The target was very short patch repair endonuclease, a bacterial enzyme that nicks DNA at T:G mismatches. Its binding site ran from a methionine-rich stretch near the N-terminus to a group of aromatic side chains bordered by lysines and arginines.

Target sequence: MDIVDKTTRSAMMSGIKHKNTRTEIIIRSGLHKLGFRYQLHRKDLPGKPDLVFPKHHALIFVNGCFWHAHGCHIFKWPSTRVEFWREKIGANKMRDERNIQTCIAIGWKVLVIWECALKGKTRRNLNEVIHTTANWLVYDSQSAEIKGREL

Starting design, a 73-residue minibinder with three helices: DEEEREKVIDELFEYYFEELEEVNKKYKGKDEIKDFLWSVLDYMAQADDDATPQDLEEAFEALYKNFVEELKQ

Modelled complex:
């Protein structure tokens, strides 16, 4: 009966209340262990980046592949109200692009980490993702993204 | 609102719970089912504030159908 025990279910429901994704938490926990410190949920930044690193003038978005229209194997269109979903997901994609460009224009570098890099059959080694992110924070001046392995 | 959103998610899990048990028995997918459930919760956490219960139900069904199809392979 218990695919998900009571404690795990409670943790899942708590995550919904706080709008914190598991993928975001895994990334910020790994960076914190490496000594990086971040701010959450700055109101003055477009798109409300998941992690803000003022020291490095850097922003990180940890994006779900469905809502952000990544176009990888995780994404499938809902089978009902197809026109509605195409418009909604398309608008999300356009908004993401606009938000990222605005952040860059005001002086931030941006990293997008996709869900498919962190779970499923295309997942990368987590320590590699964390260290790639850390190296980007310290040594890179340009925006980038991390996506799942090629199949 | 957040309370209504939690209730919709609870109802969806209860509705699909028996099917998830059968999936686990047939394909021995307990770990994959846990990852699926976390993916659903991450998805719901990222849903726009104006997402309706119908939006959440339709998105959940799409994620669930895709998960079951991938697991059958």
């Amino acid at each position: 009966m218990d695919i998900v025990d009571k404690t795990t279910r409670s943790a899942m429901m708590s995550g919904i209340k706080h709008k914190n994704t598991r993928t975001e938490i895994i990334i910020r926990s790994g960076l914190h262990k490496l000594g990086f410190r971040y701010q959450l949920h700055r109101k003055d930044l477009p798109g409300k980046p998941d992690l803000v690193f003022p020291k490095h003038h850097a922003l990180i978005f940890v994006n779900g592949c469905f809502w952000h229209a990544h176009g990888c194997h995780i994404f499938k269109w809902p089978s009902t109200r197809v026109e509605f979903w195409r418009e909604k997901i398309g608008a999300n994609k356009m908004r993401d692009e606009r938000n990222i460009q605005t952040c860059i224009a005001i002086g931030w570098k941006v990293l997008v980490i996709w869900e498919c890099a962190l779970k499923g059959k295309t997942r990368r080694n987590l320590n590699e993702v964390i260290h790639t992110t850390a190296n980007w924070l310290v040594y890179d001046s340009q925006s980038a993204e991390i996506k799942g392995r090629e199949l | 609102d957040e309370e209504e959103r939690e209730k919709v998610i609870d109802e969806l899990f209860e509705y699909y719970f028996e099917e998830l048990e059968e999936v686990n028995k047939k394909y021995k997918g307990k770990d994959e089912i846990k990852d699926f459930l976390w993916s659903v919760l991450d998805y719901m956490a990222q849903a726009d504030d104006d997402a309706t219960p119908q939006d959440l139900e339709e998105a959940f069904e799409a994620l669930y159908k895709n998960f079951v199809e991938e697991l059958k392979q």

All structures and binding outcomes described here were computed rather than measured. Each mutant was made from the current lead, the best design up to that point, and compared with it.

## Mutant 1: F17V, Q46R and N66D

Predicted binding after F17V, Q46R and N66D was worse than that of the starting design, which remained the lead. Binder F17 had touched target M1, and binder N66 target K76. Binder Q46, in helix 2, had lain against target T21 and W67 and hydrogen-bonded to the G64 backbone. The mutant had no reliable modelled placement, and no single replacement could be blamed.

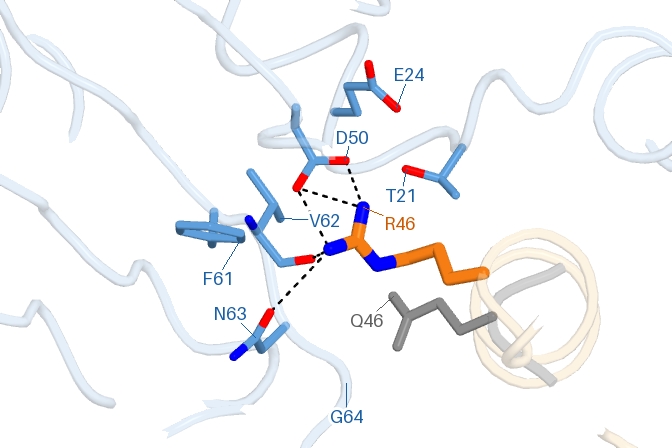
Binder Q46R near target T21, E24, D50 and G64, with the old side chain in gray, the new one in orange and target residues in blue. Only one of the repeated predictions is pictured each time, with dashes for its possible hydrogen bonds; the description keeps to bonds found in a majority of the models.

## Mutant 2: D1M, S39T and Q46E

Together, D1M, S39T and Q46E were a predicted improvement, and all were carried forward. Binder E46 kept the glutamine's contacts and added a hydrogen bond to target H68. Binder T39 preserved the serine's hydrogen bond to target K119, while position 1 made no lasting contact in either form. Helix 1 also gained contacts, including a salt bridge from binder E14 to target R9. The bond to H68 was a plausible contributor, but its effect was not isolated.

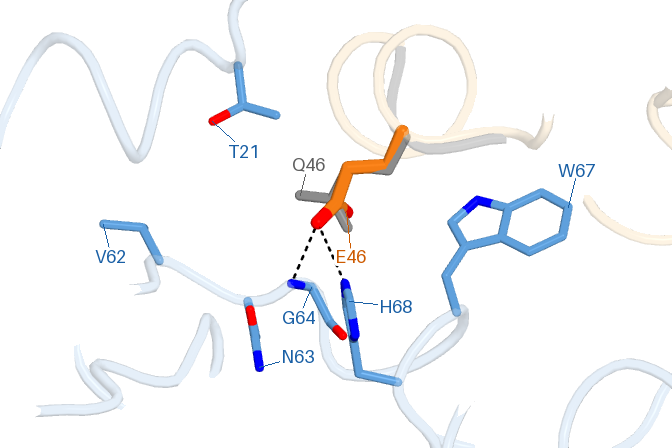
Binder Q46E beside target T21, G64, W67 and H68.

## Mutant 3: E46I

E46I amounted to a loss for predicted binding and was dropped. The binder's glutamate had hydrogen-bonded to target H68 and the G64 backbone, whereas the mutant could not be placed with confidence. A branched hydrocarbon side chain can make neither bond, which suggested that this position needed a polar tip.

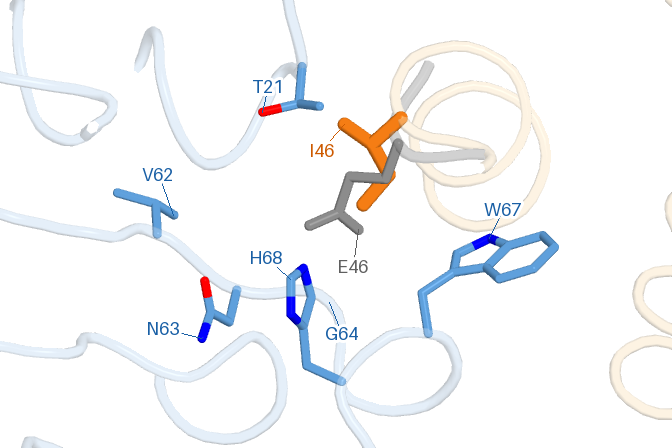
Binder E46I near target T21, G64, W67 and H68.

## Mutant 4: I9R

With I9R, predicted binding improved, and the mutant became the current lead. In helix 1, binder I9 had rested against target M13 and I16. The arginine kept the I16 contact and hydrogen-bonded to that residue's backbone, a use of both its hydrocarbon stem and its polar end that may have helped. Elsewhere, target K19 lost both an unfavorable neighbor in binder R5 and a salt bridge with binder D49.

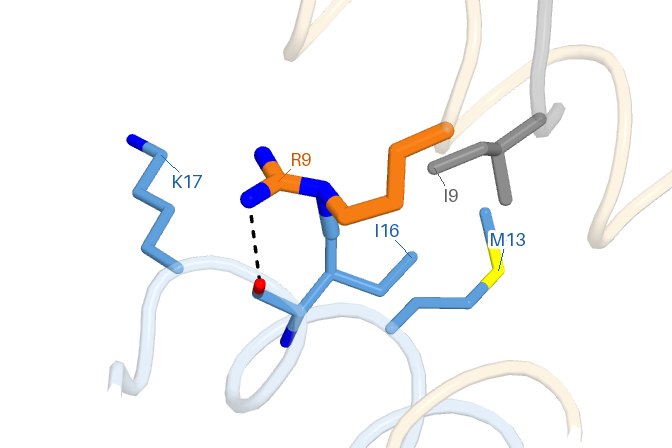
Binder I9R beside target M13, I16 and K17.

## Mutant 5: L37M

The computed effect of L37M was unfavorable, so leucine stayed. Binder L37, in helix 2, had touched target I3 and M12, but methionine reached only M12. Binder Y43 also lost contacts with target G64 and C65. The branched leucine probably fitted this hydrophobic patch better than a flexible, unbranched chain.

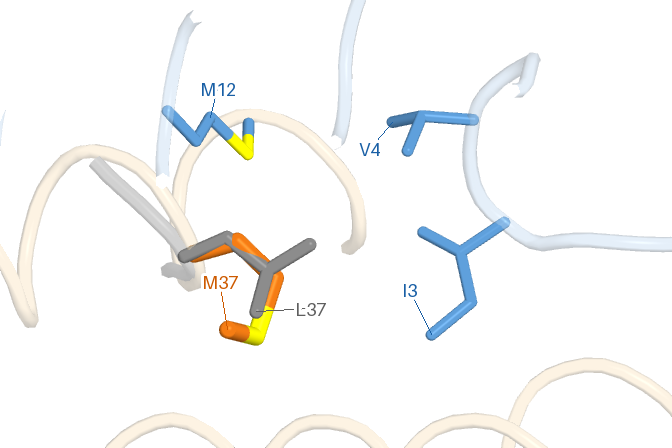
Binder L37M among target I3, V4 and M12.

## Mutant 6: F13Y

Predicted binding after F13Y was on par with that of the current lead, which was retained. The binder's ring still met target M12 and M13, but exchanged target I16 for target R9. The added hydroxyl formed no hydrogen bond and apparently offered no net advantage.

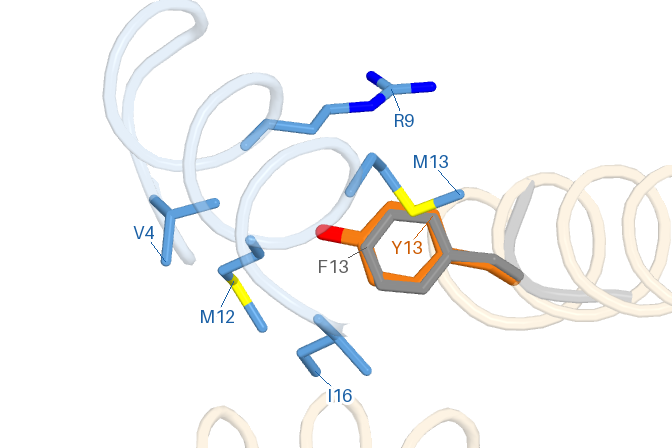
Binder F13Y near target R9, M12, M13 and I16.

## Mutant 7: R9I, F13Y and K34V

The combination of R9I, F13Y and K34V was a predicted setback and was discarded. Restoring binder I9 removed the hydrogen bond to the target I16 backbone. Binder Y13 and V34 only grazed the target around V4 and M12, where F13 and K34 had made firmer contact. Since F13Y alone had been neutral and I9R beneficial, the reversal was a likely contributor, although K34V was never tested separately.

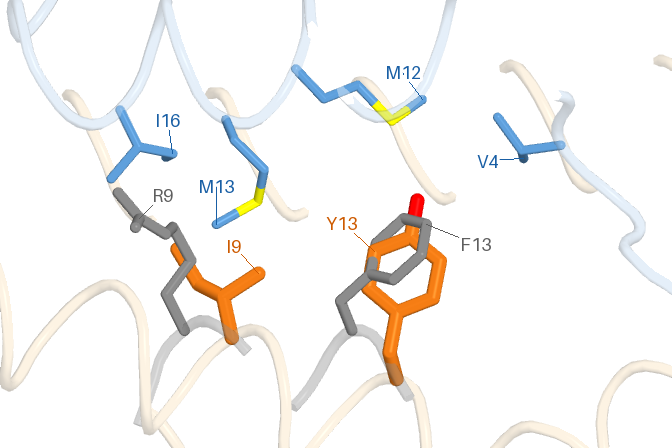
Binder F13Y and R9I near target V4, M12, M13 and I16, with the old binder laid onto the new pose.

## Mutant 8: L63V

L63V made no real difference to predicted binding and was not adopted. At this helix 3 position, the binder's leucine and the shorter valine both touched target F66. Either aliphatic side chain seemed sufficient beside the ring.

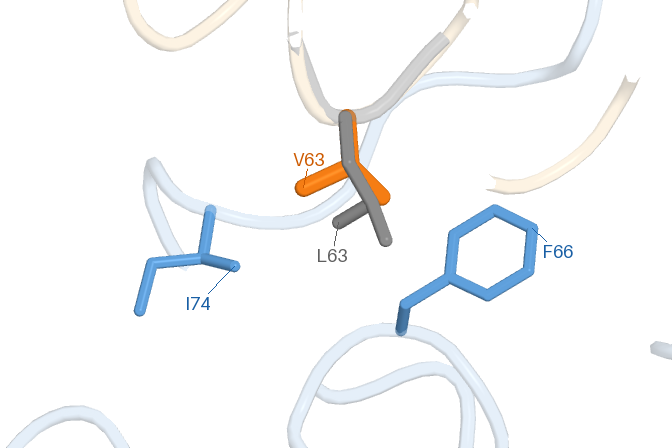
Binder L63V beside target F66 and I74.

## Mutant 9: D48T

With D48T, predicted binding deteriorated, and the lead stood. Binder D48, in the loop between helices 2 and 3, had formed a salt bridge with target K88. The uncharged threonine merely brushed target K88 and R95, so the lost charge pairing was the likely cost.

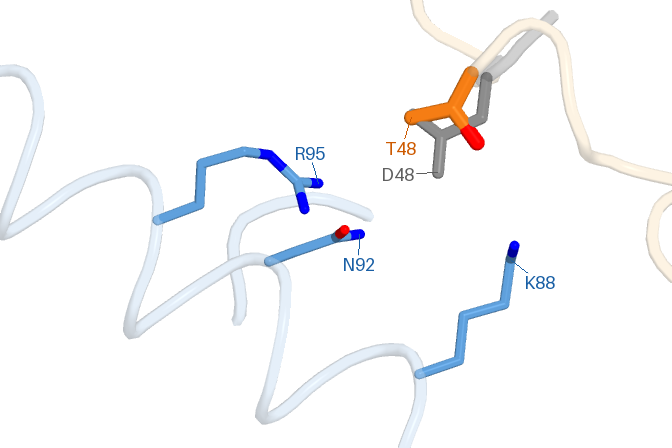
Binder D48T facing target K88, N92 and R95.

## Mutant 10: E58N

The computed effect of E58N was strongly unfavorable, and glutamate was kept. From helix 3, binder E58 had hydrogen-bonded to target T80 and W85, leaned against the W85 ring and formed a salt bridge with target R81. No credible complex emerged for the mutant. Asparagine, shorter and neutral, presumably lacked the reach and charge to serve these partners together.

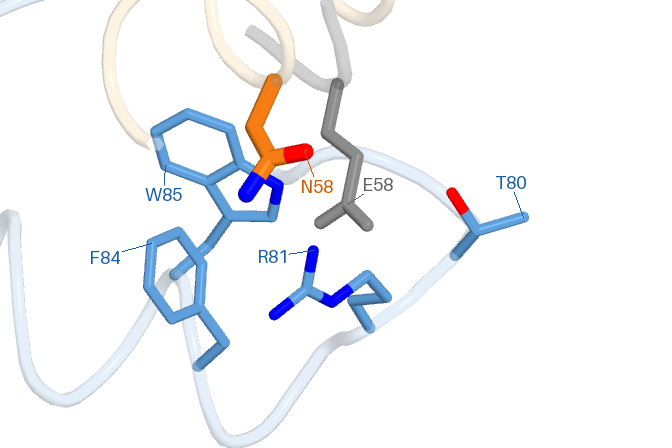
Binder E58N near target T80, R81, F84 and W85.

## Mutant 11: A47W

Predicted binding after A47W was far worse than that of the current lead, and the mutant was set aside. Binder A47, in the loop after helix 2, had nestled against target W67. The new tryptophan found no stable contact, and binder L56 also lost its hold on W67. The space probably suited only a small side chain.

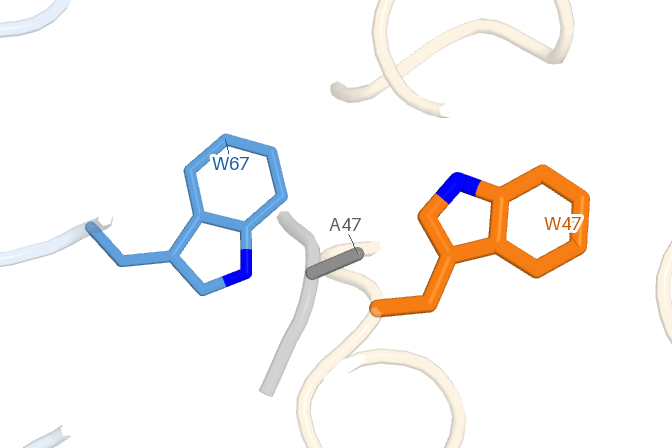
Binder A47W beside target W67.

## Mutant 12: D42T, E46T and K65L

Jointly, D42T, E46T and K65L were a large predicted setback, and none was kept. Binder D42 had hydrogen-bonded to the target R22 backbone and paired with target K119. Binder E46 had bonded to the target G64 backbone, while binder K65 had scarcely reached target S79. The mutant's position on the target was uncertain. Losing two well-connected carboxylates in helix 2 was a reasonable explanation, though the effects could not be separated.

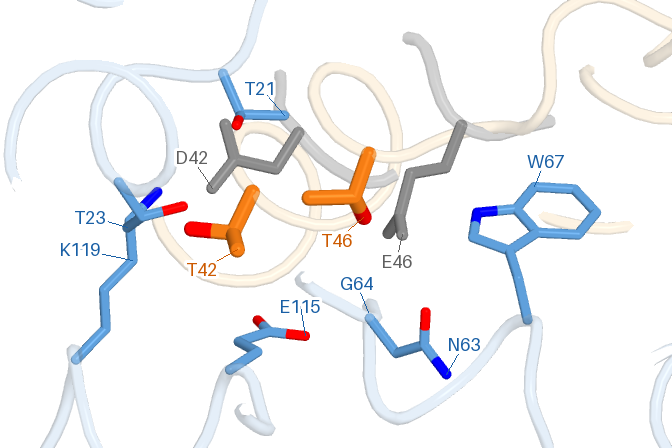
Binder E46T and D42T near target T21, G64, W67 and K119.

## Mutant 13: Y43K

Y43K represented a large loss for predicted binding, so tyrosine remained. Binder Y43, in helix 2, had lain against target G64, F66, W67 and E115, with hydrogen bonds to E115 and the C65 and F66 backbone. Lysine kept the main-chain bond to target W67 and formed a salt bridge with E115, but lost the rest. The new charge pair apparently could not replace the ring's close fit and hydrogen bonding.

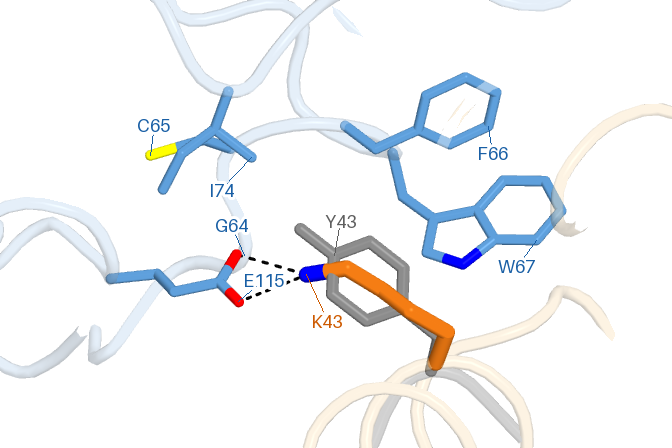
Binder Y43K among target G64, C65, F66, W67 and E115.

## Mutant 14: Y43E, D48E and E70W

With Y43E, D48E and E70W, predicted binding declined, and the lead was unchanged. Binder E43 kept much of the tyrosine's packing and backbone bonding but brought a negative charge close to target E115. Binder E48 paired with target R95 instead of K88. Binder W70, like the glutamate before it, met target H73, and it also reached target K121 and L151. Repulsion at E115 may have outweighed the new contacts, but this was not tested alone.

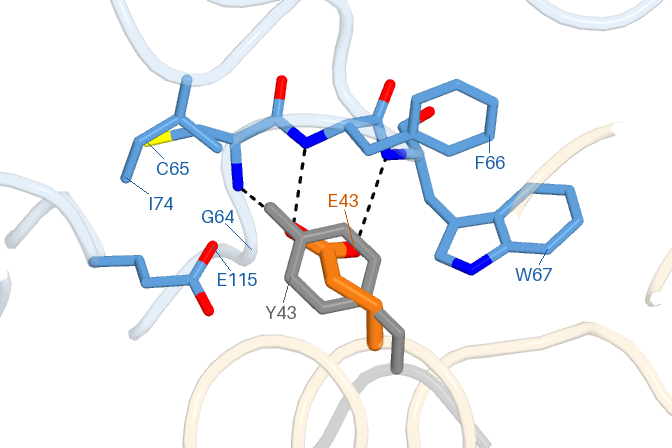
Binder Y43E among target G64, C65, F66, W67 and E115.

## Mutant 15: E46K

The computed effect of E46K was about nil, and glutamate was retained. The binder's lysine gave up target G64 and W67, touching target T21 and forming salt bridges with target E24 and D50 instead. These partners seemed to compensate, suggesting that long polar side chains of either charge could serve here. The arginine in mutant 1 was no clean counterexample, having come with other replacements.

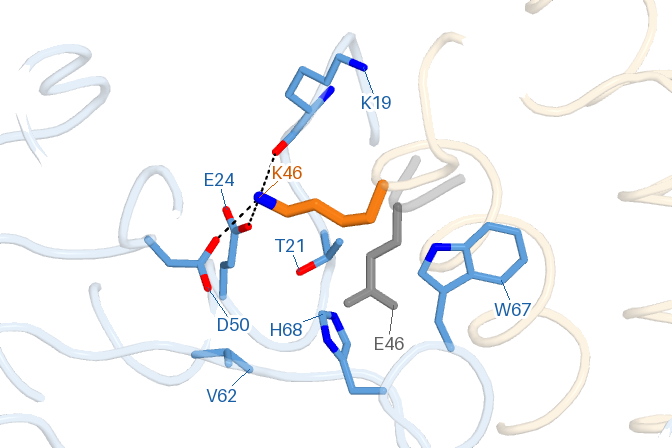
Binder E46K near target T21, E24, D50 and W67.

## Mutant 16: E6I

Predicted binding after E6I was better than that of the current lead, and the replacement was carried forward. Neither the glutamate nor the isoleucine at this helix 1 position held a lasting contact with the target. Binder R9 and F13 even lost their packing against target I16, so the contacts did not explain the gain.

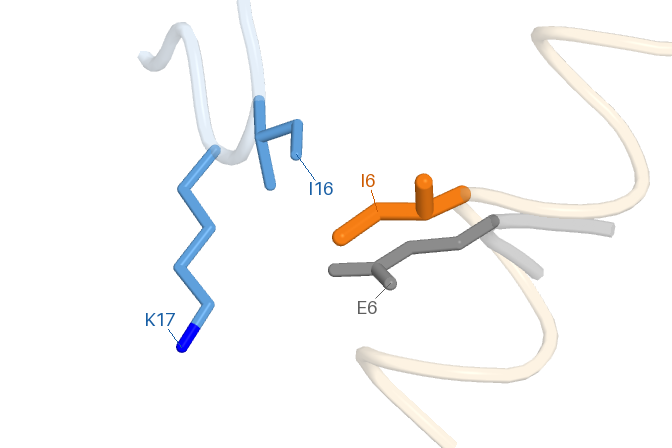
Binder E6I near target I16 and K17.

## Mutant 17: I33F

I33F was a large predicted setback and was not kept. Both side chains touched target I3 from helix 2. With phenylalanine, however, binder K34 lost target V4, and binder L56 and L63 lost target W67 and F66, respectively. The bulkier ring may have shifted how the whole binder sat.

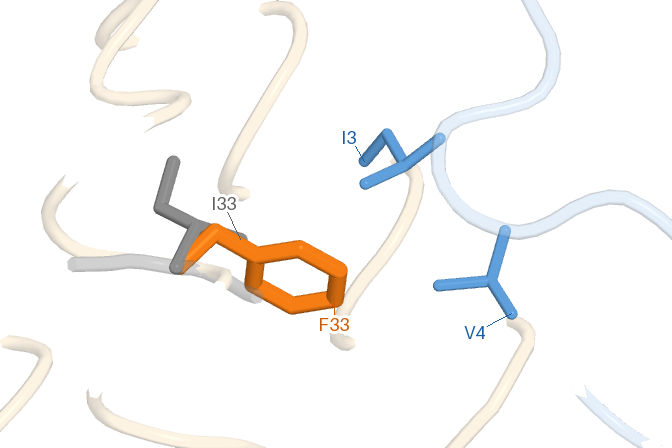
Binder I33F beside target I3 and V4.

## Mutant 18: L41V, A59V and Q73E

Taken together, L41V, A59V and Q73E were a loss for predicted binding, and the lead stood. Binder V41 added target G15 and I16 to the leucine's M12 contact, and binder V59 touched target F66 and W85 as alanine had. Binder E73 lost the glutamine's faint contact with target K121. Binder L63, N66 and E70 all lost contacts, hinting that the larger valine had displaced helix 3, although no mutant isolated it.

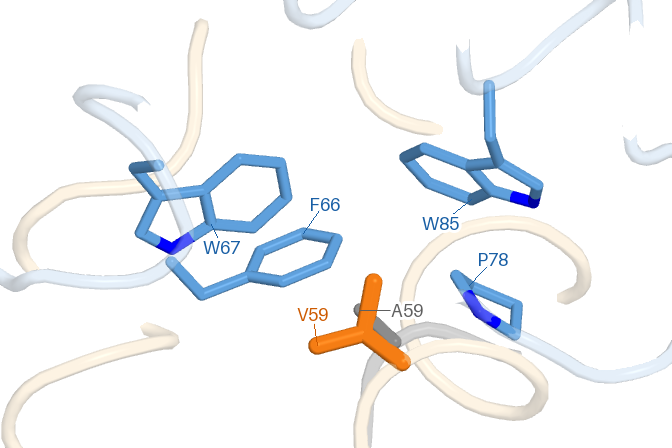
Binder A59V among target F66, W67, P78 and W85.

## The final design

The best design overall was mutant 16, carrying D1M, E6I, I9R, S39T and Q46E. Its predicted binding was far better than that of the starting design, and its interface was modelled with confidence.

Final sequence: MEEERIKVRDELFEYYFEELEEVNKKYKGKDEIKDFLWTVLDYMAEADDDATPQDLEEAFEALYKNFVEELKQ

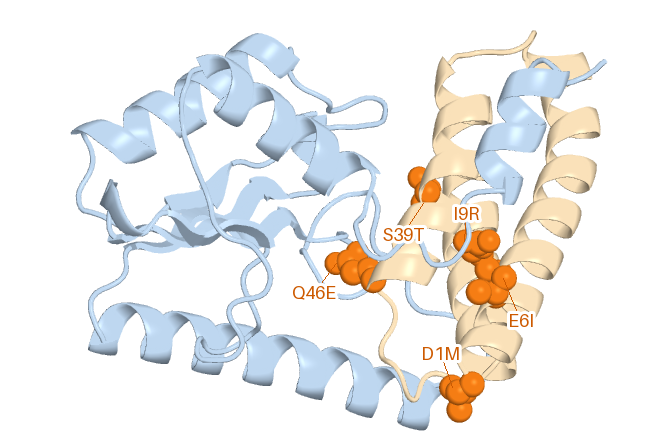
The whole final complex, with the target in pale blue, the binder in pale orange and side chains that differ from the start as orange spheres.

## What the target wanted from a binder

Around target F66 and W67, the predictions favored tyrosine at binder position 43, a small residue at 47 and a long polar side chain at 46, where glutamate and lysine both served. Leucine or valine sufficed at 63. Along the basic border they favored binder E58 against target T80, R81 and W85, and binder D48 against target K88. Binder D42 and D55 also paired with target K119 and R81, respectively, though neither was varied alone.

At the target's hydrophobic N-terminal patch, the predictions favored binder I33 and L37 and accepted either phenylalanine or tyrosine at 13. They also preferred binder R9 and I6, although neither held a steady target contact in the final model.

The changes to avoid, on these predictions, were bulky rings at binder positions 33 and 47, methionine at 37, isoleucine at 46, a charged residue in place of Y43, and neutral substitutes for the carboxylates at 48 and 58.